Designing a minibinder for a Tobe domain protein

The target is a Tobe domain protein from Bacteroidota, possibly one domain of a longer chain: MDTLSKIYTRMNKIKGEIIAIKSSGSVSIVKINVNNHIISSILLENKGDSFIKIAAHVSVLFKETAVVIAKGTVANISLQNKFSGPIISLEKGAILSILTIHTALGNISSMITTNAVEQLKLSLNDTVTAMIKSNEIMLAV

The starting binder has 70 residues: MRFASGLGLEQVDPSSSPALRRAVRELRAEGNTIAFVFLVSAEDGDRVYEVIVEDEDGDMSSYAVLERRR

Structure prediction before any mutation:
């Protein structure tokens, strides 16, 4: 890809099953079950032949850049998707770092600034919480 | 693939511009399948596209493709 002027980001991909849908106007909240844990997504609804139905099997997609990392207890925060686990991989670059967290959902990758890694003193085997805003999630089939 | 999102994404044809055709050709040559192509931004003739791909192992990546007006 050295001939393309492009920036790339890895995607997290997690399979799950839709277990709840609540709609108001063109906006829906969809809950997806993954290993007995719940992912919450906000979707702009398109009426008609939609795959968004209870019991549908879907891929849950979100970019590495959409994953926020916290160290320590997380309380009083509006983020609905919070999953904790140890850091199993940490690749530090000059400006950006990529880490992988082993969670109940599976492995989640996050891209954050290297400055954040240093300020939080993140290391392999540290337990952290990976967090994703509900509107950063894409569902696909 | 079909998708649903809260981000108001605009899907476009992978052949809709020379920059996209080149990017798609290169991505396919590397063993990727094109899952989605979105128009992210169109300002002053410049366009930014997002190309989401899946590799042979099932891992997905997002690429930004810039097409500049001259």
């Amino acid at each position: 890809m050295d001939t393309l002027s492009k920036i790339y980001t890895r995607m997290n991909k997690i399979k799950g099953e839709i277990i709840a849908i609540k709609s108001s106007g063109s906006v829906s909240i969809v809950k997806i079950n993954v290993n007995n844990h719940i992912i919450s997504s906000i979707l702009l609804e398109n009426k008609g032949d939609s795959f968004i139905k209870i019991a549908a099997h879907v891929s849950v997609l979100f970019k590495e850049t959409a994953v926020v990392i916290a160290k320590g207890t997380v309380a009083n925060i509006s983020l609905q998707n919070k999953f904790s686990g140890p850091i199993i991989s940490l690749e530090k670059g000059a400006i950006l770092s990529i880490l992988t967290i082993h969670t109940a959902l599976g492995n989640i990758s996050s891209m954050i600034t290297t400055n954040a890694v240093e300020q939080l003193k993140l290391s392999l085997n540290d337990t952290v919480t990976a967090m994703i805003k509900s509107n950063e999630i894409m569902l696909a089939v | 693939m079909r998708f649903a999102s809260g981000l108001g994404l605009e899907q476009v044809d992978p052949s809709s511009s020379p920059a996209l055709r080149r990017a798609v050709r290169e991505l396919r040559a590397e063993g990727n399948t094109i899952a989605f192509v979105f128009l992210v931004s169109a300002e002053d003739g410049d366009r930014v596209y997002e190309v989401i791909v899946e590799d042979e192992d099932g891992d997905m990546s997002s690429y930004a493709v810039l097409e500049r007006r001259r």

The site draws on both ends of the target chain. The binder's first strand pairs with the target backbone at Leu139 and Val141, beside a hydrophobic patch of Leu43, Phe51 and Ile52. Its fourth strand pairs with target Ile7, Thr9 and Met11, while binder Glu50 and Glu54 form salt bridges with target Lys63 and Lys13. All structures and effects on binding here come from computer prediction, not from experiment.

Each step edits the best design so far and is compared with it. Only favored edits are carried forward.

Step 1. What does Ala4→Asp/Met60→Leu do in the binder's first and fourth strands? Result: The pair is disfavored by the calculation. Ala4 sits against target Leu43, Phe51 and Ile52, and Met60 against target Met11, Lys13 and Leu61. The edited binder cannot be placed reliably, so its contacts are unknown. Burying a charge in the hydrophobic patch is a plausible cost, though Leu60 may contribute.

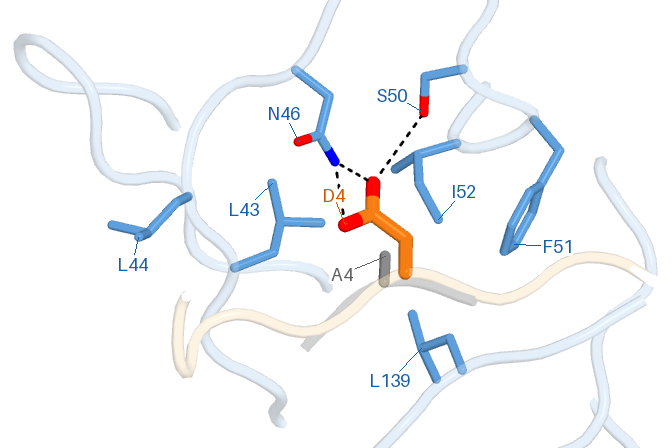
Ala4→Asp beside target Leu43, Phe51 and Ile52, with the old side chain gray, the new one orange and target residues blue. Throughout, dashed lines are the polar contacts of just the one model drawn; some don't hold up in repeat predictions, and the text doesn't count them.

Step 2. How does Met1→Arg/Leu7→Asn fare, at the binder's tip and in its first loop? Result: The calculation favors it, making this the best design so far. Arg1 only grazes target Val141, much as methionine does. Asn7 keeps a light touch on target Asn135 and adds one on Leu44. A polar residue may suit this spot, but such faint contacts do not explain the gain.

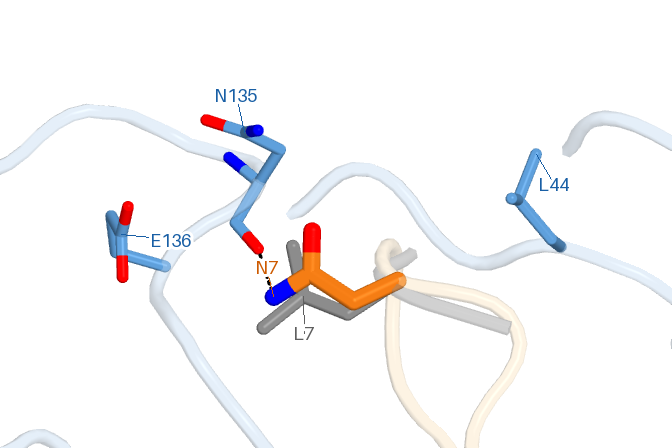
Leu7→Asn near target Leu44, Asn135 and Glu136.

Step 3. What follows from Glu50→Asp/Ser61→Leu, in the third and fourth strands? Result: These edits are favored and carried forward. The shorter Asp50 retains the salt bridge to target Lys63. Where serine meets only target Tyr8, Leu61 also reaches Arg10, and binder Ala23 regains its starting contact with target Leu4. Leucine may help by covering the aromatic ring and arginine's hydrocarbon stem, although neither edit is tested alone.

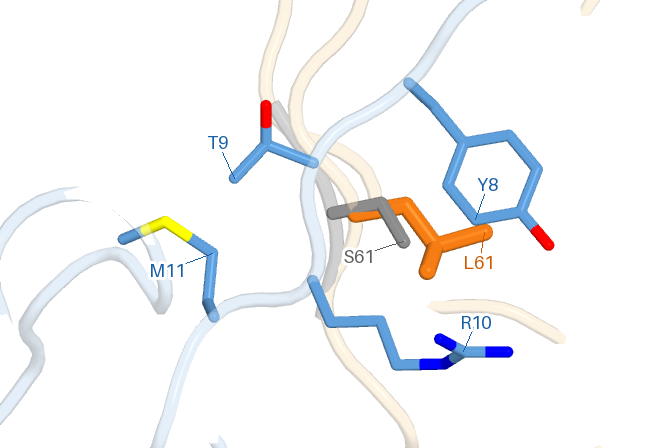
Ser61→Leu beside target Tyr8 and Arg10.

Step 4. Does Arg2→Lys/Gly8→Pro, in the first strand and following loop, make a difference? Result: The calculation is essentially indifferent, so the edits are dropped. Lys2 keeps the contact with target Phe51 and the backbone pairing with Val141, trading a hydrogen bond to Ser50 for packing against Val141. Pro8, like glycine, just brushes target Leu44. Binder Ala23 loses target Leu4.

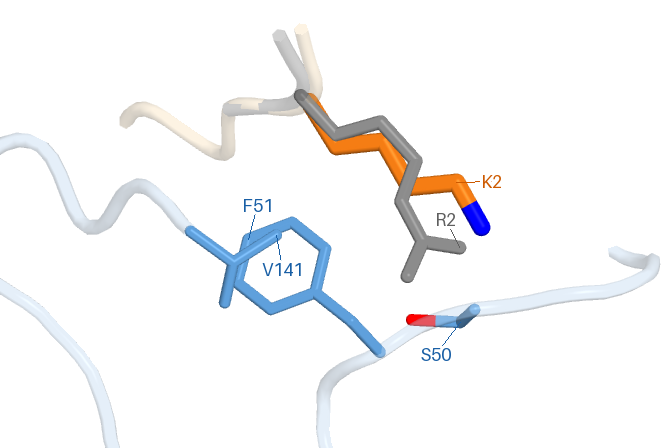
Arg2→Lys near target Ser50, Phe51 and Val141.

Step 5. What about Ser5→Asp/Leu66→His, in the first loop and fourth strand? Result: Favored by the calculation, this becomes the best design so far. Both positions keep their backbone hydrogen bonds, to target Leu44 and Thr3 respectively. Asp5 also rests against target Met138, and a salt bridge appears between binder Glu30 and target Lys6. Either addition could help, and the credit cannot be assigned to one edit.

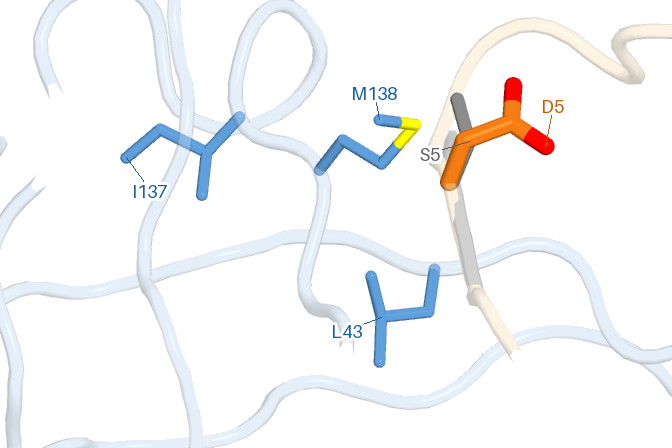
Ser5→Asp near target Leu43, Ile137 and Met138.

Step 6. How does the binder respond to Asp50→Asn/Glu67→Asp, in the third and fourth strands? Result: The calculation strongly disfavors the pair. Neutral Asn50 cannot form the salt bridge to target Lys63, and binder Ser62 loses its hydrogen bond to that lysine too. Asp67 withdraws from target Asp2, giving up packing but presumably easing repulsion between like charges. The missing bridge is therefore the likelier cause.

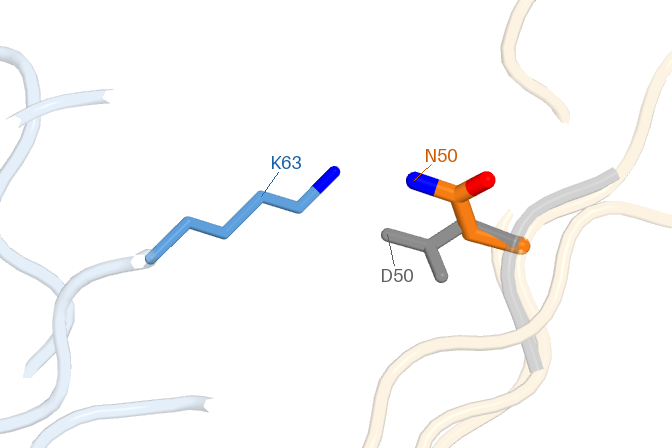
Asp50→Asn beside target Lys63.

Step 7. What is the effect of Phe3→Trp/Arg22→Glu, in the first strand and first helix? Result: The pair is neither favored nor disfavored, and is set aside. Trp3 keeps phenylalanine's contact with target Met138 and adds packing against Asn46 and hydrogen bonds involving Asn46 and Gly48. Glu22 gives up arginine's hydrogen bond to the backbone of target Asp2, and binder Tyr63 loses target Leu4. Gains and losses may cancel.

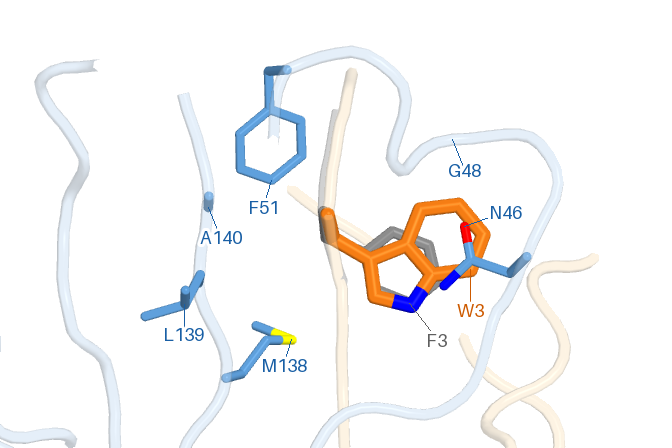
Phe3→Trp near target Asn46, Gly48 and Met138.

Step 8. Where does Gly6→His/Leu61→Ile, in the first loop and fourth strand, lead? Result: It is heavily disfavored. Gly6 lies lightly along target residues 42–44, Asn135 and Ile137, whereas His6 leans on Met138. Binder Phe3 loses that methionine, and binder Arg2 comes away from target Val141, suggesting that the added bulk displaces the first strand. Ile61 may also cost something, since it holds target Tyr8 but misses Arg10.

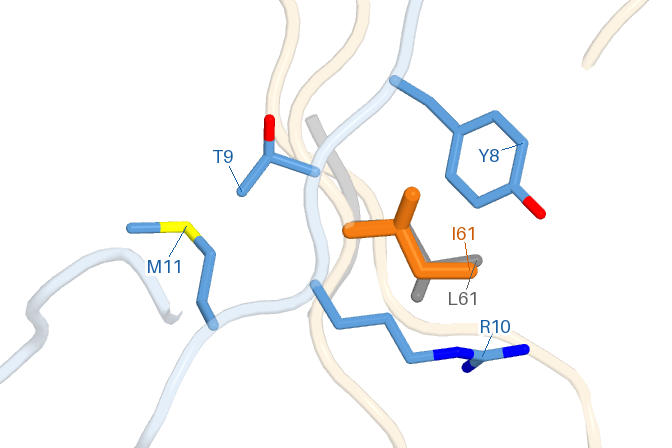
Leu61→Ile beside target Tyr8 and Arg10.

Step 9. How does Arg22→Glu/Met60→Trp compare, in the first helix and fourth strand? Result: The calculation shows no clear preference, and the best design so far stands. Trp60 preserves methionine's contacts with target Met11, Lys13 and Leu61, though binder Glu54 and Gly58 lose their bonds to Lys13. Glu22 again forfeits the hydrogen bond to target Asp2. With step 7, this suggests that bond is dispensable.

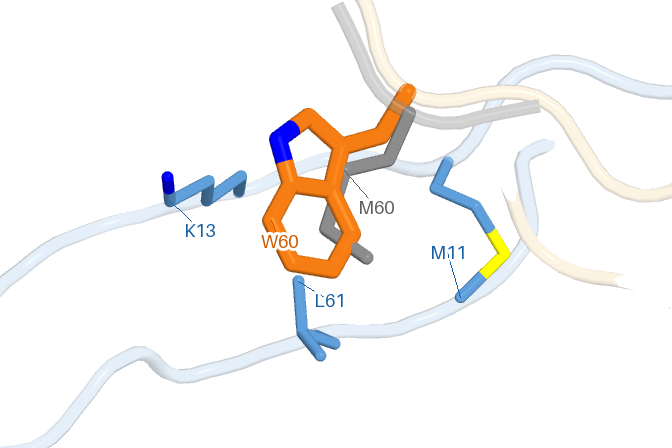
Met60→Trp beside target Met11, Lys13 and Leu61.

Step 10. What happens with Asp50→Ser/Leu61→Met, in the third and fourth strands? Result: This combination is disfavored. Met61 still covers target Tyr8 and Arg10, but Ser50 makes no lasting contact. As in step 6, target Lys63 loses both its salt bridge and its hydrogen bond from binder Ser62, strengthening the inference that position 50 needs a negative charge.

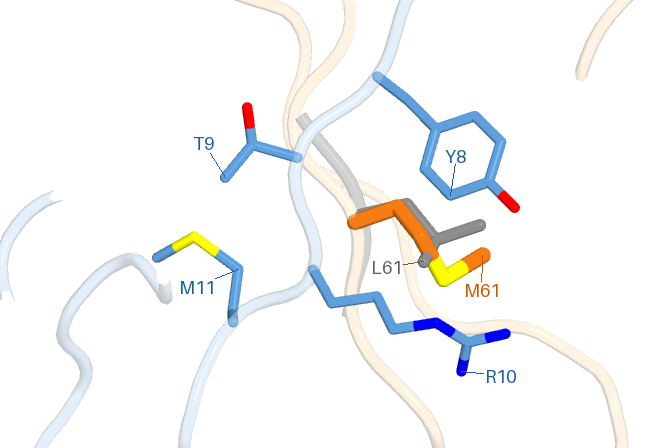
Leu61→Met beside target Tyr8 and Arg10.

Step 11. What comes of Phe3→Leu/Leu27→Val, in the first strand and first helix? Result: The calculation disfavors these edits. Leu3 keeps target Met138 and adds Ala140, but the shorter Val27 no longer reaches target Leu4. Binder Ala23 also loses Leu4, while binder Asp5 and Phe36 lose Met138. Thinner packing around both hydrophobic target residues is a likely explanation.

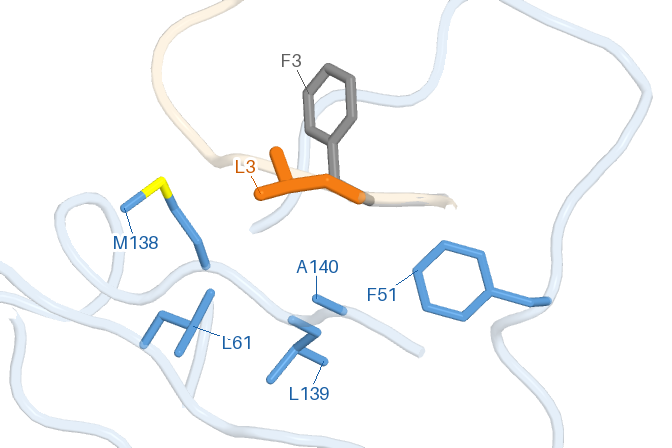
Phe3→Leu near target Met138 and Ala140.

Step 12. How is Asp5→Gln/Tyr63→Arg received, in the first loop and fourth strand? Result: It is disfavored by a wide margin. Gln5 keeps aspartate's contacts. Arg63 still lies against target Leu4 and Tyr8 and adds a hydrogen bond to the Ser5 backbone. However, binder Glu30 loses its bridge to target Lys6, and binder Asn7 a hydrogen bond to target Asn135. A positive charge may be a poor substitute for the ring here, but the contacts hardly explain so large a drop.

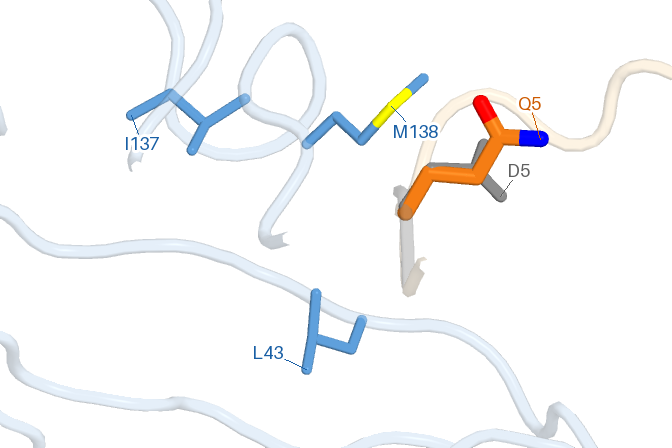
Asp5→Gln near target Leu43, Ile137 and Met138.

Step 13. What does Arg1→Met/Asn7→Ser do at the tip and in the first loop? Result: The pair is disfavored by the calculation. In the best design so far, Asn7 hydrogen-bonds to both the backbone and side chain of target Asn135, which the shorter Ser7 only skims. Met1 gains contact with target Ala140. Losing the amide's bonds probably matters, though position 1 changes too, as it does in step 2.

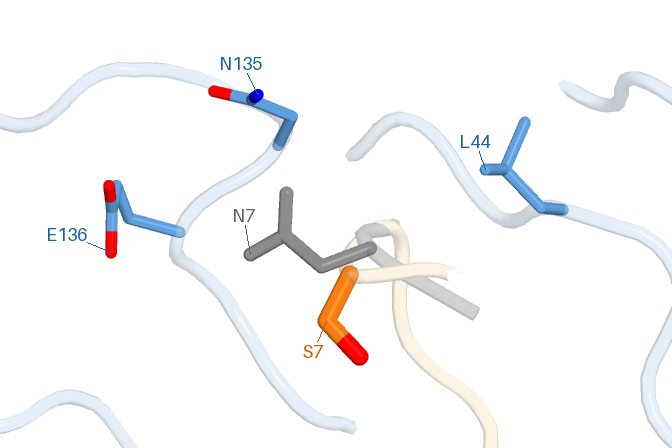
Asn7→Ser near target Leu44, Asn135 and Glu136.

Step 14. And Arg1→Thr/Gly8→Leu, also at the tip and in the first loop? Result: This is strongly disfavored. Thr1 loses arginine's faint contact with target Val141, while Leu8 meets target Glu45 in place of glycine's light touch on Leu44. The binder shifts, pulling its Arg2 away from target Phe51 and Val141 despite new contacts elsewhere. Since proline is tolerated at position 8 in step 4, leucine's longer reach may be the problem, or Thr1 may be.

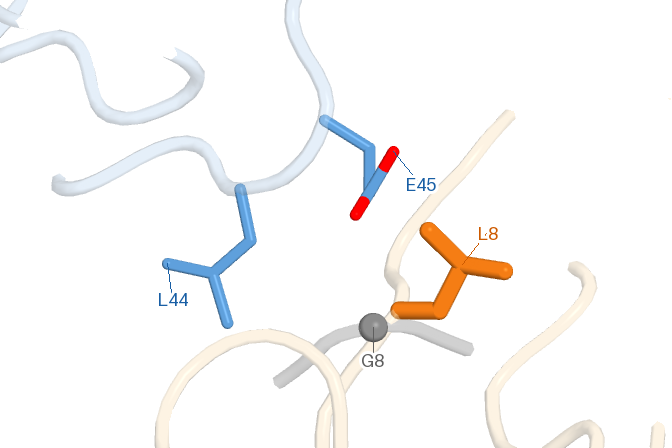
Gly8→Leu near target Leu44 and Glu45.

Step 15. How does the first strand take Arg2→Phe/Ala4→Val? Result: The calculation disfavors the change. Both positions keep their partners: target Phe51 and Val141 for Phe2, and Leu43, Phe51, Ile52 and Leu139 for Val4. Elsewhere, binder Arg1 approaches the like-charged target Lys13, and binder Phe36 loses target Met138. Valine may crowd the patch, but the direct contacts do not settle it.

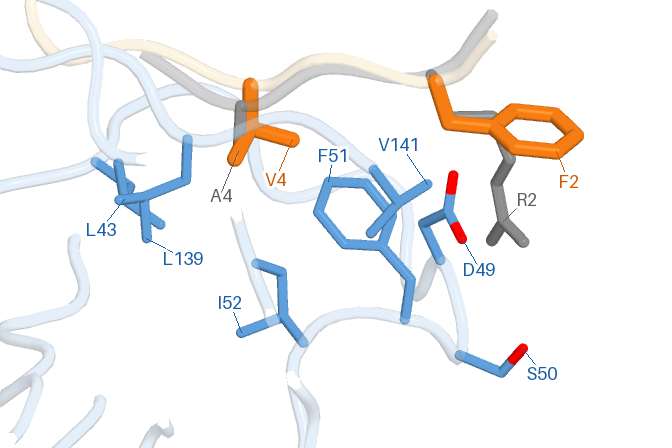
Arg2→Phe/Ala4→Val near target Leu43, Phe51, Ile52 and Val141.

Step 16. What results from Glu26→Asp/Tyr63→Ile, in the first helix and fourth strand? Result: The edits are disfavored. Both smaller side chains retreat from target Leu4, although Ile63 keeps target Tyr8. Binder Ala23 and Leu27 lose Leu4 as well, and binder Ala64 loses its backbone pairing with target Ser5. The enclosure around Leu4 seems to open, echoing step 11.

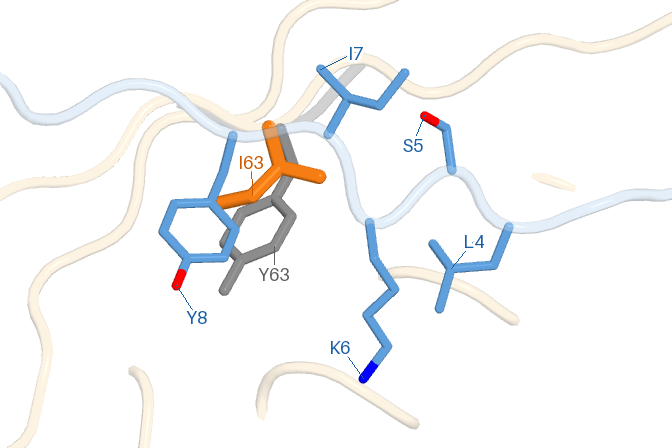
Tyr63→Ile near target Leu4, Lys6 and Tyr8.

The overall best is the design from step 5, carrying Met1→Arg/Ser5→Asp/Leu7→Asn/Glu50→Asp/Ser61→Leu/Leu66→His. The calculation strongly favors it over the start and models its interface with confidence.

Its sequence is: RRFADGNGLEQVDPSSSPALRRAVRELRAEGNTIAFVFLVSAEDGDRVYDVIVEDEDGDMLSYAVHERRR

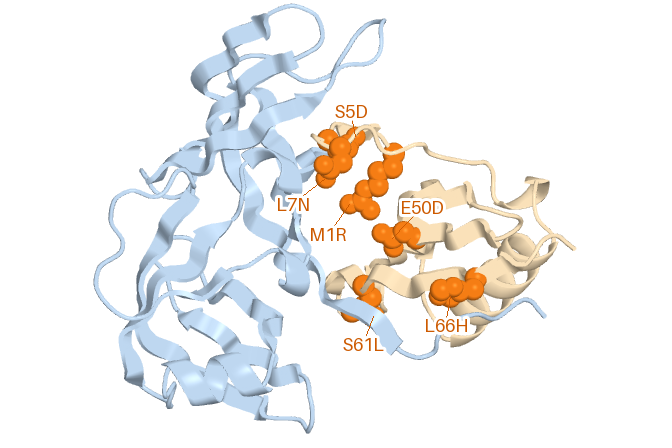
The final complex, with the target pale blue, the binder pale orange and side chains that differ from the start as orange spheres.

What does this target want from a binder? Because the edits come in pairs, preferences at single positions remain inferences. The predictions favor backbone pairing along two edges, with binder residues 2–5 against target Val141, Leu139 and Leu44, and residues 60–66 against the target's opening stretch. On the first edge, they favor small Ala4 at the hydrophobic patch, an aromatic residue at position 3 over target Met138, glycine at 6, and Asn7 facing target Asn135. On the second, they favor Leu61 across target Tyr8 and Arg10, a large hydrophobic residue at 60, and Tyr63 joining Ala23, Glu26 and Leu27 around target Leu4. Between the edges, they favor an acid at binder position 50 for target Lys63.

The changes to avoid, by the same predictions, are neutralizing position 50, adding charge or bulk at 4, placing histidine at 6 or leucine at 8, replacing Tyr63 with arginine, and shortening the side chains that enclose target Leu4.